Engineer: The target is the hydrogenase maturation factor HypA from Eubacteriales: MRLHEISIMESTIDIVLKKAEECNFKTIRKVTLKIGELSGVMDEALRFAFNELKNYSMLKDAELCIDKIKARAYCKNCDINYDIDHFNKLCPICAGFPAKIVSGYELYLYSIEGE

The starting nanobody is: QVQLVESGGALVQPGGSLRLSCAASGFTSNINEMRWYRQAPGKEREWVAAITRIGDYKTYEDSVKGRFTISRDDARNTVYLQMNSLKPEDTAVYYCAALVFAPRRKRGILEPYEHWGQGTQVTVSS

Predicted structure:
């Protein structure tokens, strides 16, 4: 069991329940997280933590949706955005180092759906 | 409404340090994530660092990793960017942004939007 993902999910559920109360939701249908490919956060561990912690009445039937954000970089020499991963960040055209990482480090609560 | 005010920008020599502050006020319980961006003259705005409320997770753009540290003081509703080993290429206007939850009208869906501060100038020059 990864303690990091458990802590992330505990924080997420606290926020979700607080926002649901503020907005007078009676039930929650779906919670969506956006998670970048470079974040180091494991989807299966988050899903396990969600299923273990969702026994609150508002979340009993809720779905966890994980929206993975593609890791992308920008090559200044070629003026392109391109896909990357943990192991290869070089431009596919010029083999140069990227000027910046455009996406991939995201980790945030994107949406709460309820009624 | 959330309000964001940046401060701490200054002129510093290469190798120096600065600490930027972003003070949040208003409905701060709606803030999901705080971000720092920067924009050099003639360049597009680029992401620098972020800190989320979930898991106190911190992320950095590769060129600042190891030199910059983002942190949060919940009691003051303030996010900081500690910038060490500053280089001339760090010269930019630094913007604080917040990813803020607000209900969309006529929907049971809460989605975030970005809210921006006005920026603070950092200049690294001999």

Analyst: All structures and outcomes here are computed predictions, not laboratory measurements.

Engineer: The first trial is L110W, numbering sequentially along each chain. Binder Leu110, in CDR3, rests against target Lys19, Cys23, Phe25 and Ile112, and pairs its backbone with that of Ile112. What does the mutation do to binding?

Analyst: It weakens predicted binding, so the starting design remains the parent sequence. The variant has no reliable pose to inspect, but tryptophan may be too bulky for the space leucine fills.

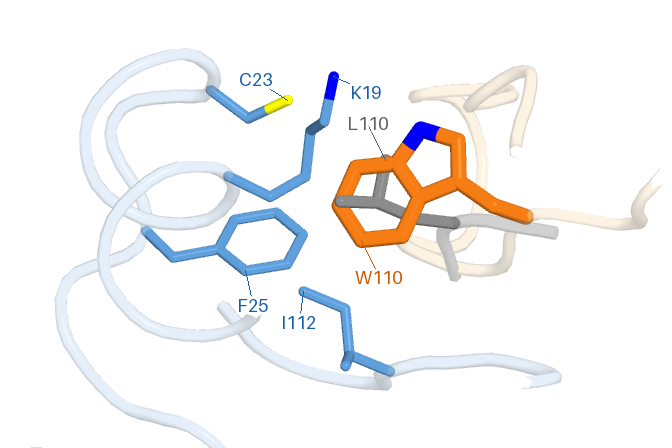
L110W with target Lys19, Cys23, Phe25 and Ile112, showing the old side chain in gray, the new in orange and target residues in blue. Throughout, dashed lines are the polar contacts of just the one model drawn; only those that persist from model to model count as bonds in the text.

Engineer: In CDR2, the backbone of Gly55 hydrogen-bonds to target Ser11. How would binding shift with G55M?

Analyst: It is predicted to strengthen, and this becomes the parent sequence. Met55 keeps the hydrogen bond and adds packing against target Ser7 and Ile8, although binder Tyr57 stops packing against target Ser39. Covering helix surface that glycine cannot reach probably accounts for the gain.

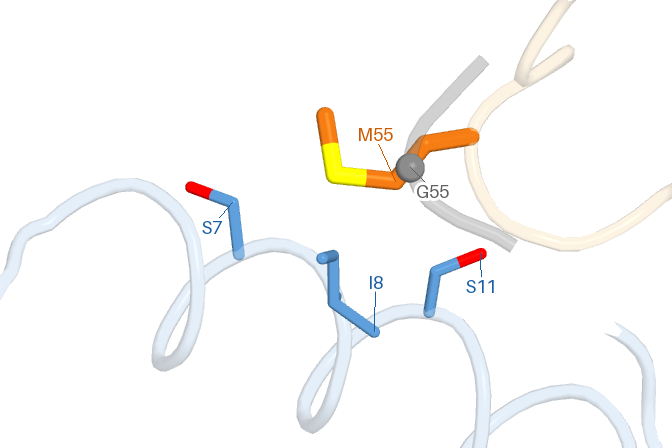
G55M with target Ser7, Ile8 and Ser11.

Engineer: Characterise the outcome of M55A, which shortens that methionine lying against target Ser7 and Ile8.

Analyst: Predicted binding is about unchanged, and the parent sequence keeps Met55. Alanine still touches target Ile8 and bonds to Ser11. Elsewhere, binder Arg53 gains a backbone hydrogen bond to Ser11, and target Lys100 trades packing with binder Glu61 for a salt bridge with binder Glu44. A methyl group reaching Ile8 may be enough.

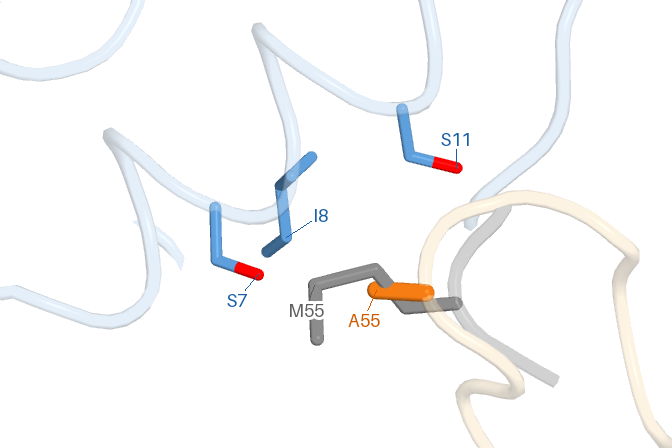
M55A with target Ser7, Ile8 and Ser11.

Engineer: Ser29, in CDR1, hydrogen-bonds through its backbone to target Lys19. Does the S29I variant hold on as well as before?

Analyst: No, it is predicted to hold on far less well, and is set aside. No dependable pose emerges. Since the original contact uses the backbone, a bulky, branched side chain may be disturbing the loop's shape.

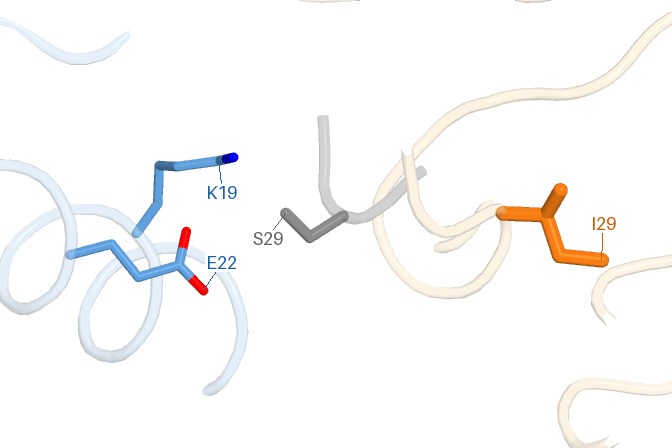
S29I laid onto the earlier design's pose, with target Lys19 and Glu22.

Engineer: Tyr57, in CDR2, lies against target Leu107 and hydrogen-bonds to the backbone of target Ser39. Is it true that Y57D would leave binding unaffected?

Analyst: No, predicted binding drops sharply, so tyrosine stays. The variant cannot be placed with confidence. Aspartate probably suffers both from lacking the ring and from bringing a charge beside a hydrophobic leucine.

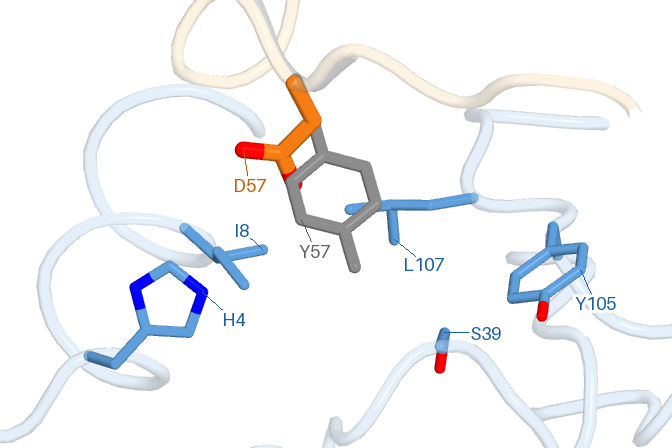
Y57D with target His4, Ile8, Ser39, Tyr105 and Leu107.

Engineer: The next trial combines I54Y, Y57Q and L110I. In CDR2, Ile54 touches target Ile8, Tyr108 and Leu109, and Tyr57 meets target Ser39 and Leu107. Binder Leu110 sits among target Lys19, Cys23, Phe25 and Ile112. Does binding get worse or better?

Analyst: Far worse, by prediction, and none is kept. The pose is uncertain. Each mutation reshapes a packed side chain, so any could contribute, and their effects cannot be separated.

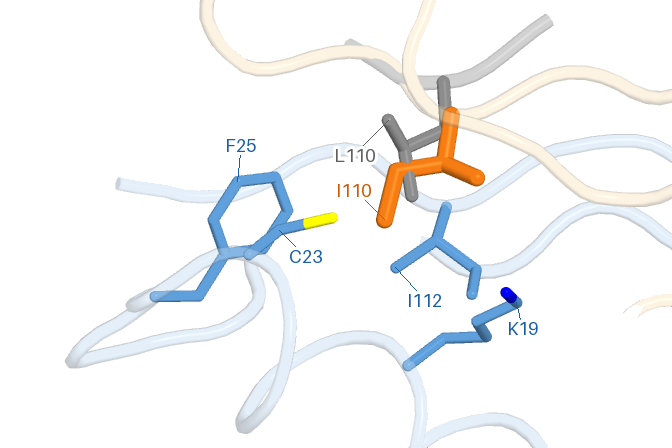
L110I with target Lys19, Cys23, Phe25 and Ile112.

Engineer: Gly108, in CDR3, shares a backbone hydrogen bond with target Gly114. What does G108N do to binding?

Analyst: Nothing notable; predicted binding holds steady, and the parent sequence stands. Asparagine preserves the bond, presumably because it needs no particular side chain. Binder Phe101 also picks up target Ser111 and Ile112, without evident benefit.

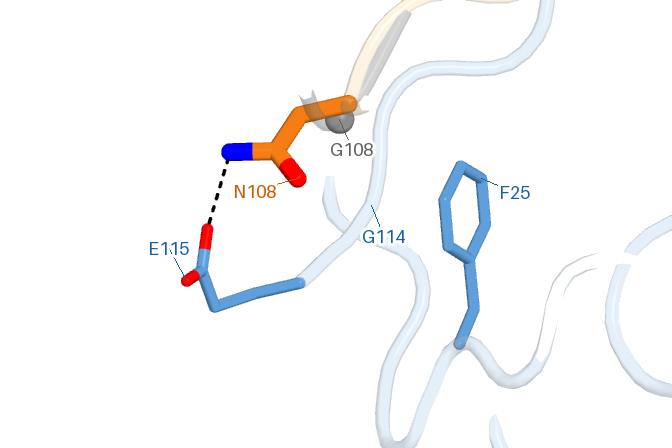
G108N with target Phe25, Gly114 and Glu115.

Engineer: Phe101, in CDR3, leans on target Leu109 and Tyr110. How would binding shift with F101L?

Analyst: It is not expected to shift much, so phenylalanine stays. Leu101 contacts target Lys19, Leu109 and Ile112, while binder Met55 and Tyr57 add packing against target Ser11 and Ser39, respectively. A hydrophobic side chain seems to serve here without being aromatic.

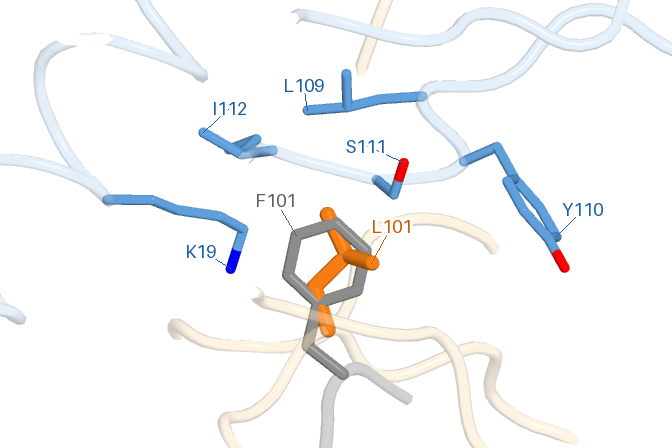
F101L with target Lys19, Leu109, Tyr110, Ser111 and Ile112.

Engineer: Characterise S29I, F101N and E111H together. Binder Ser29 bonds to target Lys19, binder Phe101 touches target Leu109 and Tyr110, and Glu111 in CDR3 only grazes target Tyr110 and Ser111.

Analyst: Predicted binding is severely impaired, and the set is dropped. There is no trustworthy pose. S29I is very damaging alone and could explain this, so the trial says little about the other two mutations.

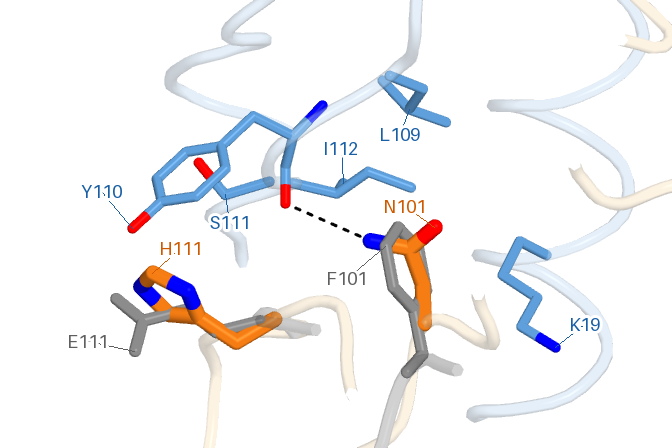
F101N and E111H with target Lys19, Leu109, Tyr110, Ser111 and Ile112.

Engineer: Next come T52M, T59V and G108E. In CDR2, Thr52 brushes target Leu107 and Tyr108, and Thr59 rests on target Tyr105. Binder Gly108 bonds to target Gly114. Does this variant hold on as well?

Analyst: No, its modelled hold is far weaker, and the parent sequence is unchanged. Without a settled pose, contacts cannot explain why. Crowding by methionine, loss of a threonine hydroxyl and the added charge are all candidates.

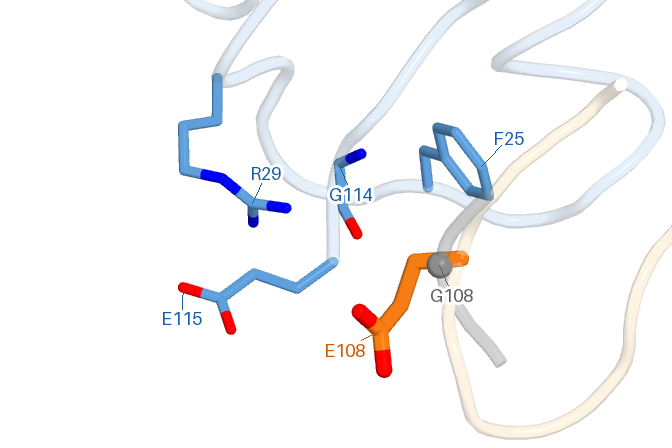
G108E with target Phe25, Arg29, Gly114 and Glu115.

Engineer: Lys58 in CDR2 and Arg104 in CDR3 make no lasting target contact, while Gly108 has its bond to target Gly114. Is it true that K58T, R104K and G108L would leave binding unaffected?

Analyst: Yes, predicted binding is essentially unaffected, and none is carried forward. Thr58 and Lys104 stay unengaged, but CDR3 appears to slip by two residues. Leu108 now meets target Lys19, Cys23 and Ile112 and pairs with the Ile112 backbone, as binder Leu110 does in the parent sequence. Binder Lys106 bonds to target Gly114, and binder Arg107 forms a salt bridge with target Glu113. Packing lost at binder Asp62, Leu99 and Ile109 may offset these gains.

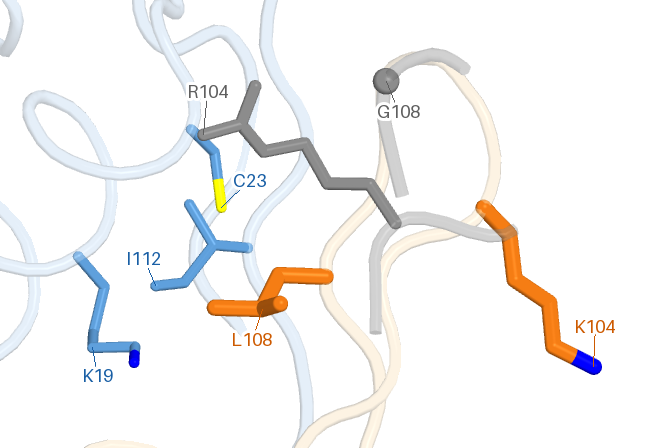
G108L and R104K, with the old binder laid onto the new pose beside target Lys19, Cys23 and Ile112.

Engineer: Pro112, in CDR3, sits against target Tyr110. Does binding get worse or better with P112V?

Analyst: Far better, by prediction, making this the new parent sequence. Val112 keeps the packing and adds a hydrogen bond between its backbone and that of Tyr110. Proline lacks an amide hydrogen, whereas valine has one and favors extended conformations, so it probably pairs better with this target strand. Binder Glu111 also settles against Tyr110, and binder Phe101 reaches target Ser111 and Ile112.

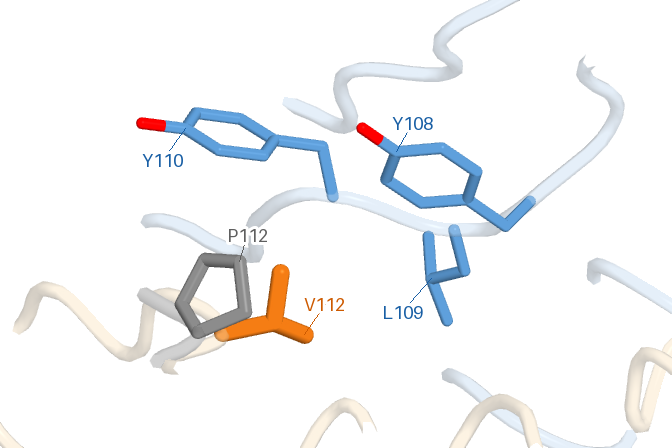
P112V with target Tyr108, Leu109 and Tyr110.

Engineer: In CDR3, Pro103 and Arg104 have no stable target contacts. Glu111 touches target Tyr110 and Ser111 and hydrogen-bonds to the tyrosine. What do P103L, R104D and E111R do to binding?

Analyst: They strengthen predicted binding, and all three enter the parent sequence. Leu103 reaches target Cys23 and Phe25, Asp104 stays free, and Arg111 keeps the packing without the hydrogen bond. Binder Arg53 loses target Ile15, and binder Phe101 loses target Ser111 and Ile112. Leucine's new hydrophobic contact is a plausible cause, but this trial does not isolate it.

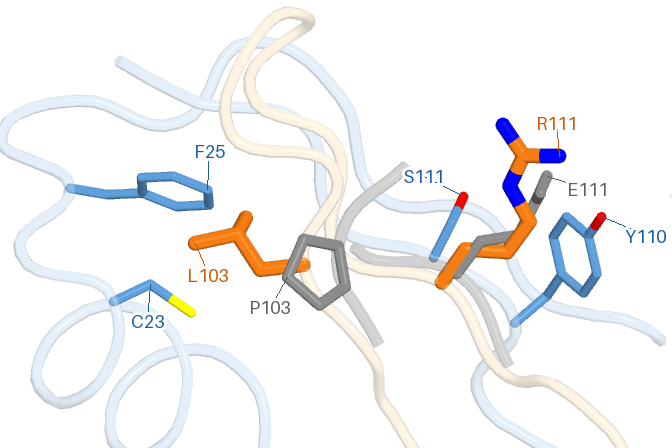
E111R and P103L with target Cys23, Phe25, Tyr110 and Ser111.

Engineer: How would binding shift with Y57F, R111A and V112I? Binder Tyr57 touches target Leu107, binder Arg111 lies along target Tyr110 and Ser111, and binder Val112 packs and pairs with that tyrosine.

Analyst: It is predicted to weaken, so the parent sequence stays. Phe57 and Ile112 retain their predecessors' contacts, but Ala111 hardly reaches the target, and binder Phe101 loses target Lys19. Removing arginine's packing may be the cost, though the other mutations could contribute.

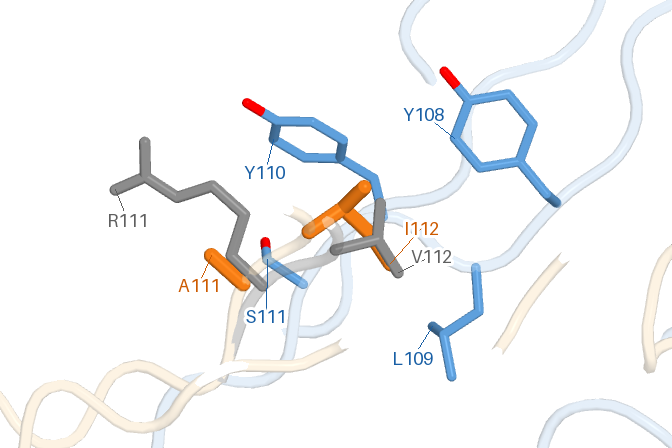
V112I and R111A with target Tyr108, Leu109, Tyr110 and Ser111.

Engineer: Characterise T52S, M55A and I109G. Binder Thr52 skims target Leu107 and Tyr108, binder Met55 engages target Ser7, Ile8 and Ser11, and Ile109 in CDR3 rests against target Glu113.

Analyst: Computed binding is greatly impaired, and none is kept. The binder appears to reorient: Ser52 has no steady contact, Ala55 moves to target Phe25, and Gly109 grazes target Ile8 and Ser11. Binder Leu103 loses its packing and binder Gly108 its backbone bond. M55A alone is tolerated in an earlier parent sequence, which points toward the other mutations or the combination.

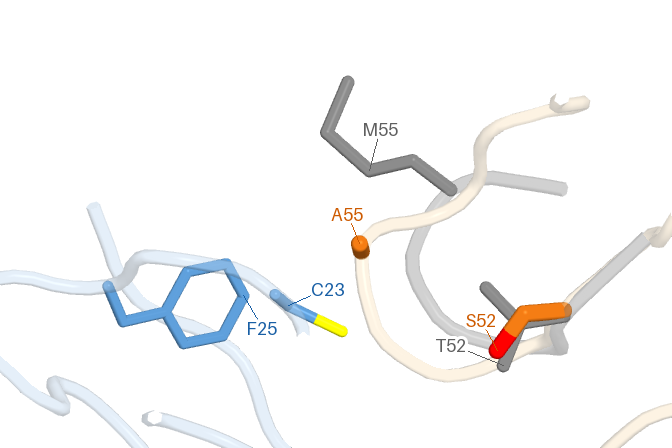
M55A and T52S, with the old binder laid onto the new pose beside target Cys23 and Phe25.

Engineer: Thr59, in CDR2, contacts target Tyr105. Does the T59Y variant hold on as well as before?

Analyst: Yes, about as well in the prediction, and threonine stays. Tyr59 touches target Glu106 as well as Tyr105, so this spot seems to accommodate a ring without rewarding it.

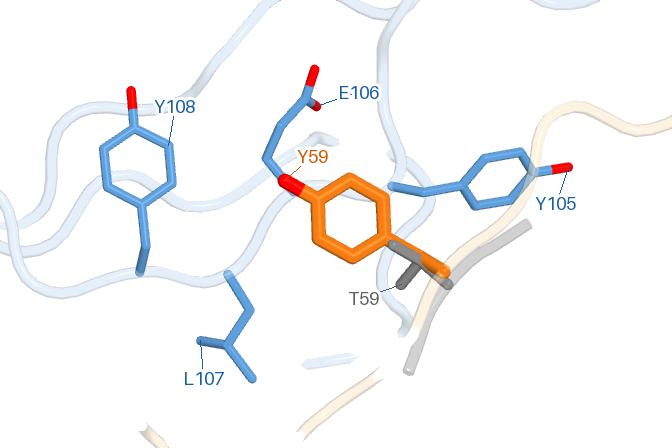
T59Y with target Tyr105, Glu106, Leu107 and Tyr108.

Engineer: Asn30, in CDR1, hydrogen-bonds to target Lys19, while Val100 and Ala102 in CDR3 have no persistent target contact. Is it true that N30S, V100A and A102S would leave binding unaffected?

Analyst: Yes, predicted binding is essentially the same, and the parent sequence is retained. Ser30 only brushes Lys19 and the other two remain unengaged, suggesting that the asparagine's hydrogen bond is dispensable.

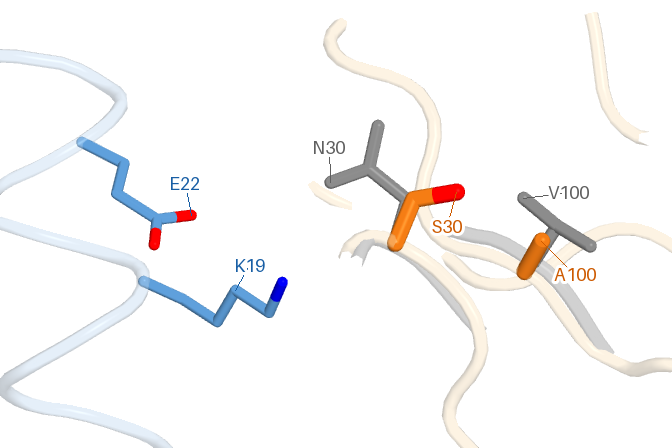
N30S and V100A with target Lys19 and Glu22.

Engineer: Which design ranks best overall?

Analyst: The one carrying G55M, P103L, R104D, E111R and P112V, predicted to bind far better than the start, with a confidently modelled interface: QVQLVESGGALVQPGGSLRLSCAASGFTSNINEMRWYRQAPGKEREWVAAITRIMDYKTYEDSVKGRFTISRDDARNTVYLQMNSLKPEDTAVYYCAALVFALDRKRGILRVYEHWGQGTQVTVSS

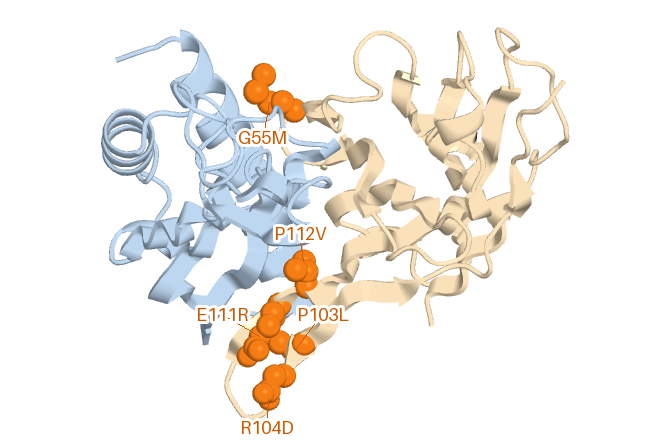
The whole final complex, with the target pale blue, the binder pale orange and side chains that differ from the start as orange spheres.

Engineer: What does this target want from a binder?

Analyst: The predictions favor a CDR3 that pairs with the target's last strand, with binder positions 108, 110 and 112 making backbone hydrogen bonds to target Gly114, Ile112 and Tyr110. Binder position 112 does much better with valine than proline, and 110 prefers leucine to tryptophan. Leu103 and Arg111 pack alongside, though their benefit is seen only together with Asp104.

In CDR2, they favor a nonpolar side chain at 55, methionine or alanine, against target Ile8, and keeping Ile54 and the ring at 57 against the target's Leu107 to Leu109 stretch. Binder positions 30, 59, 101 and 108 each tolerate some change.

They disfavor isoleucine at binder position 29, aspartate at 57 and glycine at 55. Combinations that strip the side chain from binder position 109 or 111 also fare poorly, though the cause there is less certain.